The starting design was a 66-residue minibinder that lay against a bacterial four-helix bundle protein, engaging it through a short strand, three helices and a loop.

Target sequence: MKINKLEDIEAWQRARKLVQEIYRITARDGFSKDFGLRDQIRRAAVSIMSSIAEGFGRRSNREFANFLNYSHGSTAEVQSHFYVALDQSYIEKKTFNSLYKQCDEISRMVLSLSKYLRKK

Starting binder sequence: MEIDEPDFVEFLFDEAVESLKENGKEITVETLVNQFLELTGGGIFKKEYNERLLKKFREYAKKELQ

The predicted pose of the binder on its target:
Amino acid sequence: MKINKLEDIEAWQRARKLVQEIYRITARDGFSKDFGLRDQIRRAAVSIMSSIAEGFGRRSNREFANFLNYSHGSTAEVQSHFYVALDQSYIEKKTFNSLYKQCDEISRMVLSLSKYLRKK
Amino acid sequence: MEIDEPDFVEFLFDEAVESLKENGKEITVETLVNQFLELTGGGIFKKEYNERLLKKFREYAKKELQ
């Protein structure tokens, strides 16, 4: 099969949805006034999307695999930030569990694809 | 980018078998399909491609376990 559009990469679509949710929750009340955490989590979340997009734009499977691994690293950083948000009561436990699981799914997608691309 | 579907299916099958063995799980068509879904987070590409890959994966698993 040929993958000619960034939008056909489901990990990117899920990262896009995650970024939308992060911008929504960080715009509310106490979270919106914690400029440091808000800006850090937003930046890390956007990096998940941008790393996938940049890797897709490269001309080699090895380069794409490298950016997919970087995207996984950004996903882990977002998960770490969710613990801080939980501890400050900026998000409920239910919200934390849902977002954390979404990050796990994105990580599995990008790591599986990265491993395949390295073996080619 | 181009994905060779038979090659990708074989890769995911080998990964699924390895995962099941590491976790002491029985190897059946059903457990392999569940591992395929876990490894791919429910699907790496757009829906129609993911559905086609899952169908090919299931067929491949049936043949390999005969």

The binder's Met1 and Ile3 paired, backbone to backbone, with the target's N-terminal strand. Its first helix faced target Lys115, Tyr116 and Lys119, and its second reached target Arg108 and Ser112. The following loop ran along target Asp8, Glu10 and Arg14, and the third helix returned to the target's strand. All structures, and every judgement of whether a change strengthened, weakened or preserved binding, were computed rather than measured. Each variant was compared with its parent, the best design up to that point.

## Variant 1: positions 38 and 49

The variant changing glutamate 38 to leucine and tyrosine 49 to phenylalanine underperformed the parent in predicted binding. In the second helix, Leu38 kept the packing and backbone hydrogen bond with target Arg108. In the third, Phe49 still rested on target Met1 and Ile3 but lacked the hydroxyl that had bonded to the backbone of target Lys2, a possible contributor to the decline.

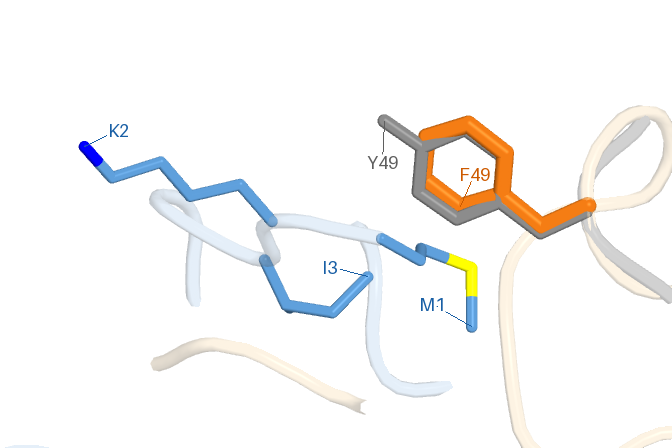
Tyrosine 49 to phenylalanine beside target Met1, Lys2 and Ile3, with the old side chain gray, the new one orange and target residues blue. Here and below, any dashes link polar atoms that lie close in one sampled model; the text follows the consensus of the predictions, so the two can differ.

## Variant 2: positions 42 and 43

For glycine 42 to glutamine with glycine 43 to methionine, the computed verdict was a large loss. Both loop glycines had only grazed the target; Gln42 remained marginal, while Met43 settled against target Glu10. The contacts did not explain the loss, although the loop may need backbone shapes that glycine adopts most easily.

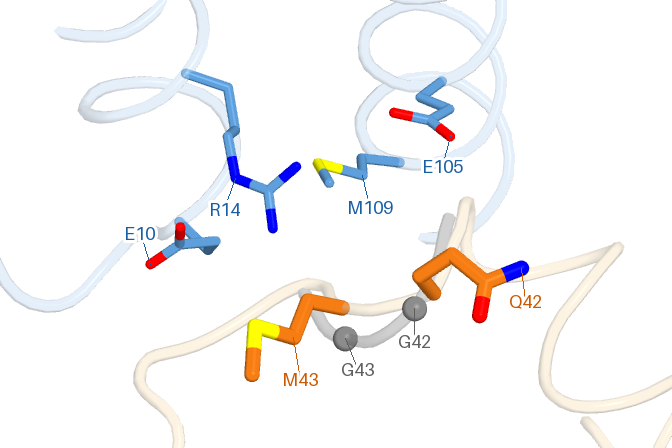
Glycine 42 to glutamine and glycine 43 to methionine, with target Glu10, Arg14, Glu105 and Met109.

## Variant 3: positions 1 and 5

With methionine 1 changed to phenylalanine and glutamate 5 to aspartate, the binder was predicted to bind less avidly. Phe1 preserved the strand pairing but exchanged contact with target Leu113 for target Phe56, and the shorter Asp5, in the first helix, nearly let go of target Met1. Either the rigid ring or the shortened reach could have been responsible.

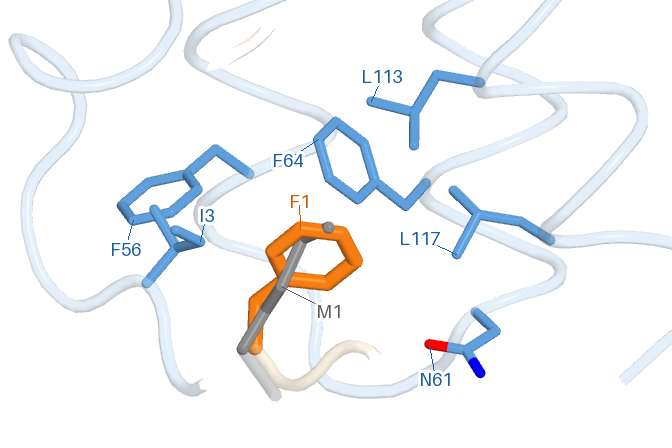
Methionine 1 to phenylalanine, among target Ile3, Phe56, Phe64 and Leu113.

## Variant 4: positions 38 and 49

Once glutamate 38 was changed to threonine and tyrosine 49 to phenylalanine, the modelled grip was looser than the parent's. Thr38 retained the contacts with target Arg108, and Phe49 again lost the hydrogen bond to target Lys2. The repetition cast suspicion on phenylalanine, but both variants carrying it had also removed the acid beside target Arg108.

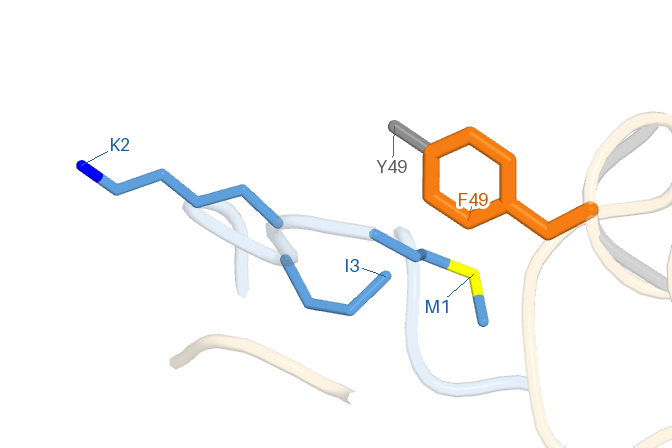
Tyrosine 49 to phenylalanine, with target Met1, Lys2 and Ile3.

## Variant 5: positions 45 and 52

Changing phenylalanine 45 to serine and arginine 52 to methionine left predicted binding below the parent's. In the loop, Ser45 gave up packing against target Met1 and Ile3 for a hydrogen bond to the backbone of target Asp8, probably poor compensation for a large nonpolar ring. Position 52, in the third helix, lost only a glancing contact with target Met1.

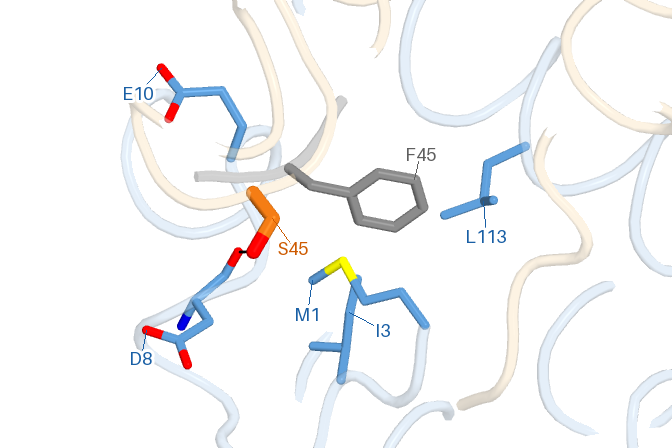
Phenylalanine 45 to serine, near target Met1, Ile3, Asp8 and Leu113.

## Variant 6: positions 42 and 49

Glycine 42 to isoleucine and tyrosine 49 to glutamate were assessed together, and the prediction was a heavy loss. Neither new residue held a steady contact, so Tyr49's hold on the target's strand disappeared. The binder's Leu39 and Gly41 also lost backbone hydrogen bonds to target Ser112 and Arg14, respectively, suggesting a displaced loop.

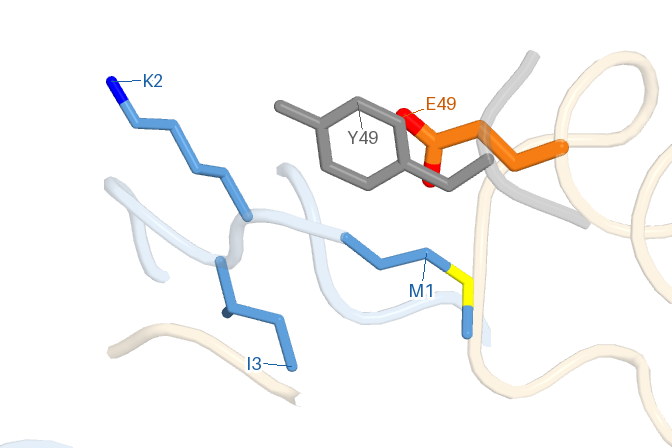
Tyrosine 49 to glutamate, with target Met1, Lys2 and Ile3.

## Variant 7: positions 3, 38 and 41

With isoleucine 3 changed to tyrosine, glutamate 38 to aspartate and glycine 41 to arginine, the binder was expected to bind far less avidly. The original residues had tied the strand to target Met1 and Tyr116, the second helix to target Arg108 and the loop to target Arg14. The variant could not be placed reliably on the target, leaving the cause unresolved.

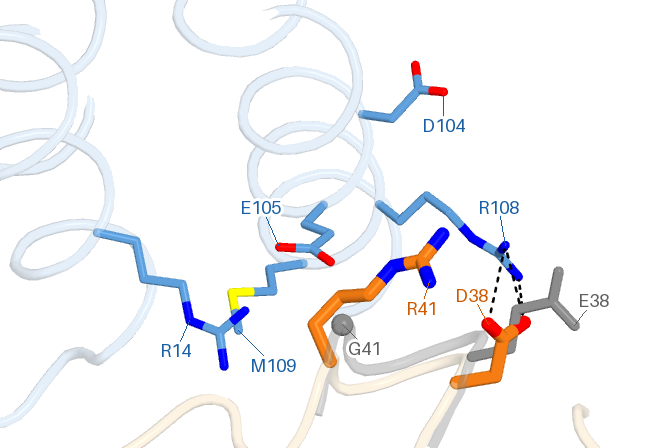
Glycine 41 to arginine and glutamate 38 to aspartate, with target Arg14, Glu105, Arg108 and Met109.

## Variant 8: positions 7, 21 and 49

Once aspartate 7 was changed to serine, lysine 21 to arginine and tyrosine 49 to aspartate, the binder was predicted to grip more tightly, and it replaced the starting design as parent. In the first helix, Ser7 kept the hydrogen bond to target Tyr116 and added one to target Lys120, while position 21 stayed clear of the interface. Asp49 retained only the packing against target Met1, so Tyr49's bond to target Lys2 was dispensable here. Ser7 was a plausible source of the gain, but its effect was not isolated.

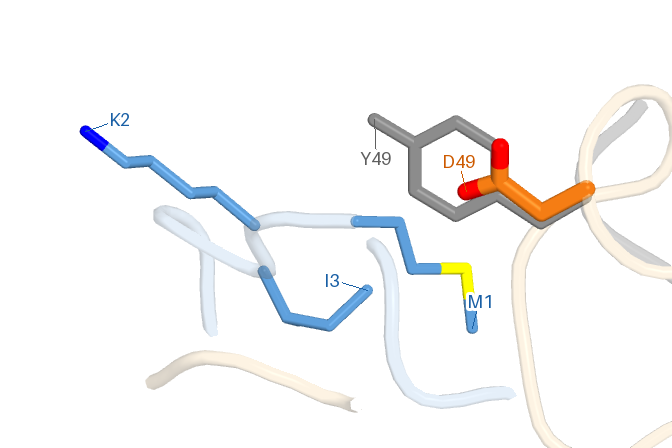
Tyrosine 49 to aspartate, with target Met1, Lys2 and Ile3.

## Variant 9: positions 18 and 41

For glutamate 18 to lysine with glycine 41 to alanine, the computed verdict was a gain, and both changes were carried forward. Ala41 kept the loop's backbone hydrogen bond to target Arg14 and newly nestled against target Glu105 and Met109. Position 18, previously out of contact in the first helix, now brought a positive charge near target Lys115 and Lys119. Since like charges repel, the added methyl group seemed the likelier benefit.

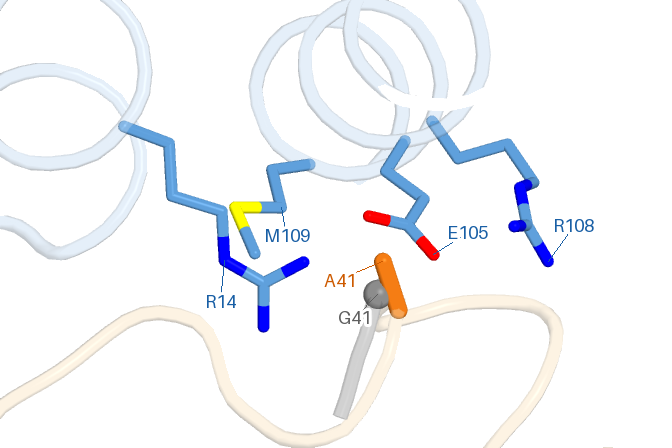
Glycine 41 to alanine, among target Arg14, Glu105, Arg108 and Met109.

## Variant 10: positions 15 and 41

The variant changing glutamate 15 to asparagine and alanine 41 to methionine fell far short of the parent in predicted binding. In the first helix, Asn15 reduced a salt bridge with target Lys115 to a hydrogen bond. Met41 additionally reached target Arg108, but the binder's Glu38 lost its backbone bond to that residue and its Ile44 lifted off target Met109 and Leu113, as though the loop were crowded.

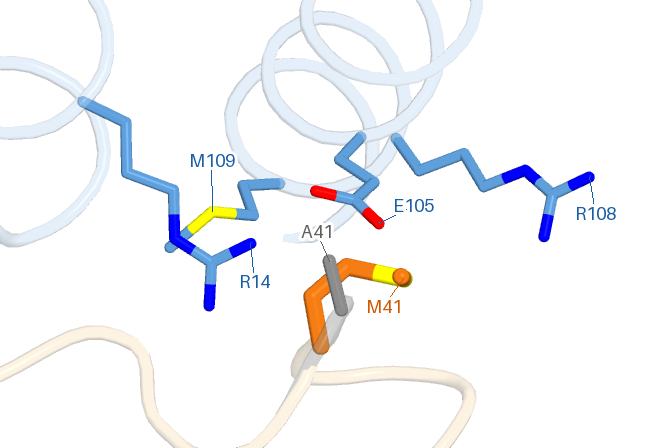
Alanine 41 to methionine, among target Arg14, Glu105, Arg108 and Met109.

## Variant 11: positions 11, 41 and 43

With phenylalanine 11 changed to isoleucine, alanine 41 to isoleucine and glycine 43 to histidine, modelled binding was far less avid. In the first helix, Ile11 lost the ring's contact with target Lys115. Although Ile41 reached target Arg108 and His43 leaned on target Arg14, the backbone bond from position 41 to target Arg14 vanished, and the binder's Ile44 left target Leu113. Bulk in the loop again appeared to cost existing contacts.

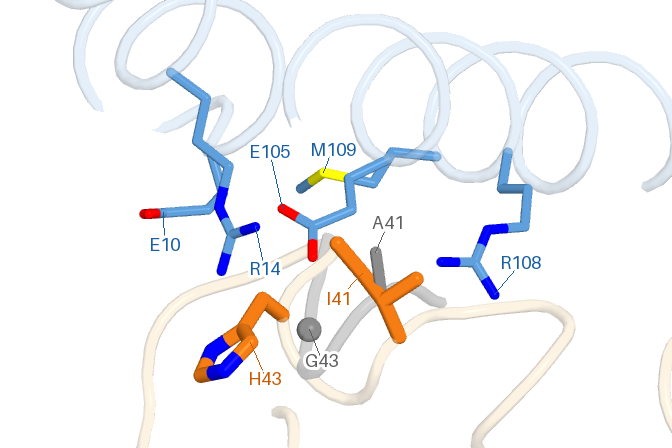
Alanine 41 to isoleucine and glycine 43 to histidine, with target Glu10, Arg14, Arg108 and Met109.

## Variant 12: positions 11, 45 and 49

Once phenylalanine 11 was changed to leucine, phenylalanine 45 to tyrosine and aspartate 49 to serine, the expected grip was much looser than the parent's. Tyr45 and Ser49 kept their predecessors' contacts with the target's strand. Leu11, however, no longer touched target Tyr116, and the binder's Ser7 lost its hydrogen bond to that residue, as it had with Ile11. This suggested a role for the ring at position 11, although the binder's Met1 and Ile44 also lost some packing.

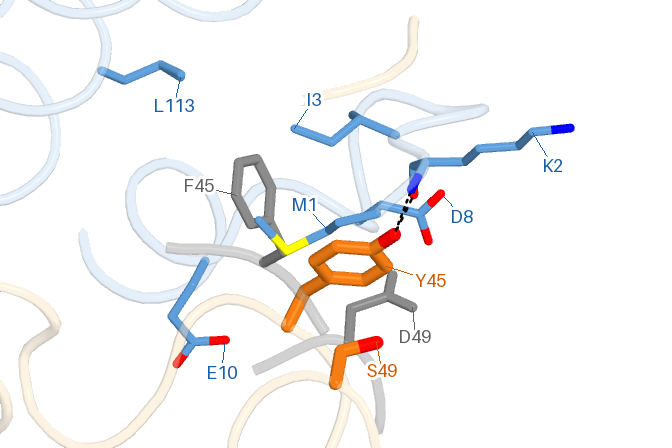
Phenylalanine 45 to tyrosine and aspartate 49 to serine, near target Met1, Ile3, Asp8 and Leu113.

## Variant 13: positions 55 and 63

The variant changing lysine 55 to arginine and lysine 63 to glutamate paralleled the parent in predicted binding and was not retained. Neither third-helix position had steady contact with the target before or after, which probably explained the indifference.

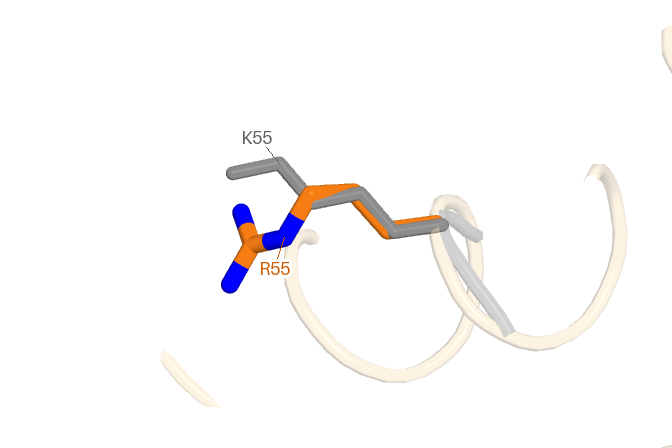
Lysine 55 to arginine, with no target residue near enough to be drawn.

## Variant 14: positions 5 and 41

Glutamate 5 to isoleucine with alanine 41 to glutamine was computed to be a large loss. Ile5 still lay against target Met1. Gln41 behaved like methionine, reaching target Arg108 while the binder's Glu38 lost its backbone bond there and its Ile44 parted from target Met109 and Leu113. The same disruption with polar and nonpolar side chains pointed to size as the problem.

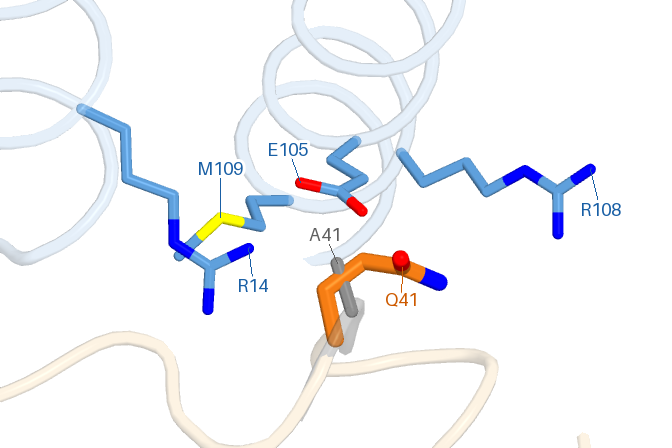
Alanine 41 to glutamine, among target Arg14, Glu105, Arg108 and Met109.

## Variant 15: positions 1, 3 and 4

With methionine 1 changed to isoleucine, isoleucine 3 to tyrosine and aspartate 4 to tyrosine, the binder was predicted to bind far less avidly. In the parent, this segment had paired with the target's strand and bonded through Asp4's backbone to target Tyr116. No dependable bound arrangement emerged, as with the earlier Tyr3 variant, so tyrosine may be too bulky there, though it was never tried alone.

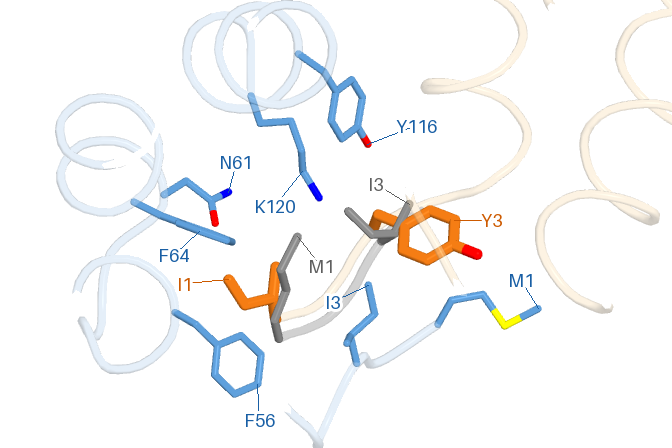
Methionine 1 to isoleucine and isoleucine 3 to tyrosine, with target Met1, Ile3, Phe64 and Tyr116.

## Variant 16: positions 19 and 38

Once serine 19 was changed to alanine and glutamate 38 to tyrosine, the modelled grip was tighter than the parent's, and both changes were kept. Tyr38 preserved the backbone hydrogen bond to target Arg108 and replaced the parent's salt bridge with packing, which suits an aromatic ring beside arginine's flat, charged group. Position 19 had no steady target contact in either form, but alanine may have stabilized the first helix, so the credit could not be assigned.

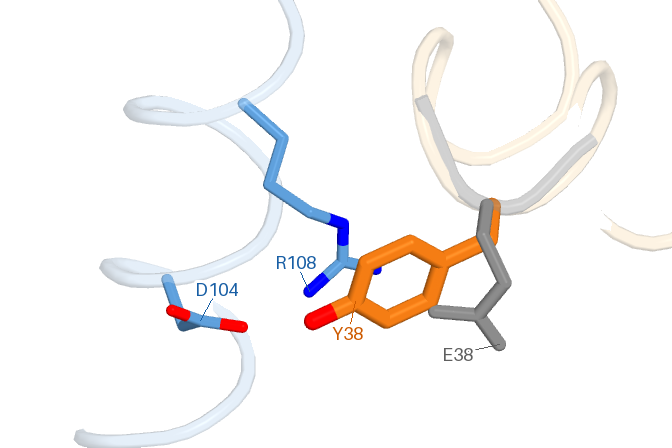
Glutamate 38 to tyrosine, beside target Asp104 and Arg108.

## What the predictions favored

Variant 16 was the best design overall, with predicted binding far better than that of the starting design. It carried Ser7, Lys18, Ala19, Arg21, Tyr38, Ala41 and Asp49.

Final binder sequence: MEIDEPSFVEFLFDEAVKALRENGKEITVETLVNQFLYLTAGGIFKKEDNERLLKKFREYAKKELQ

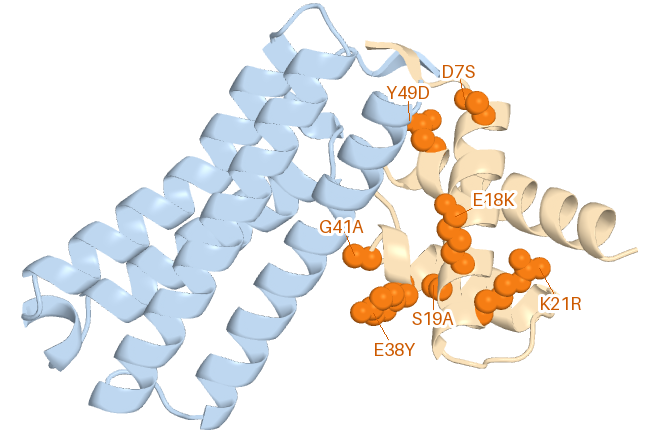
The final complex, with the target pale blue, the binder pale orange and side chains that differ from the start as orange spheres.

Because changes always came in groups, the preferences at single positions remained inferences. The predictions favored a binder strand with nonpolar Met1 and Ile3 paired to the target's strand. In the first helix they favored small, polar Ser7 and aromatic Phe11 against target Tyr116, with acidic Glu15 beside target Lys115. In the second, tyrosine was the only replacement tried at position 38, facing target Arg108, that accompanied a gain.

The binder's loop fared best with a methyl-sized side chain at 41, glycines at 42 and 43, and hydrophobic Ile44 and Phe45 covering target Met1, Ile3, Met109 and Leu113. Position 49 did not require a ring, although only aspartate appeared in an improved variant. The predictions argued against residues larger than alanine at 41, bulky replacements for the glycines at 42 and 43, tyrosine at 3, and the replacement of Met1, Phe11 or Phe45 in the binder.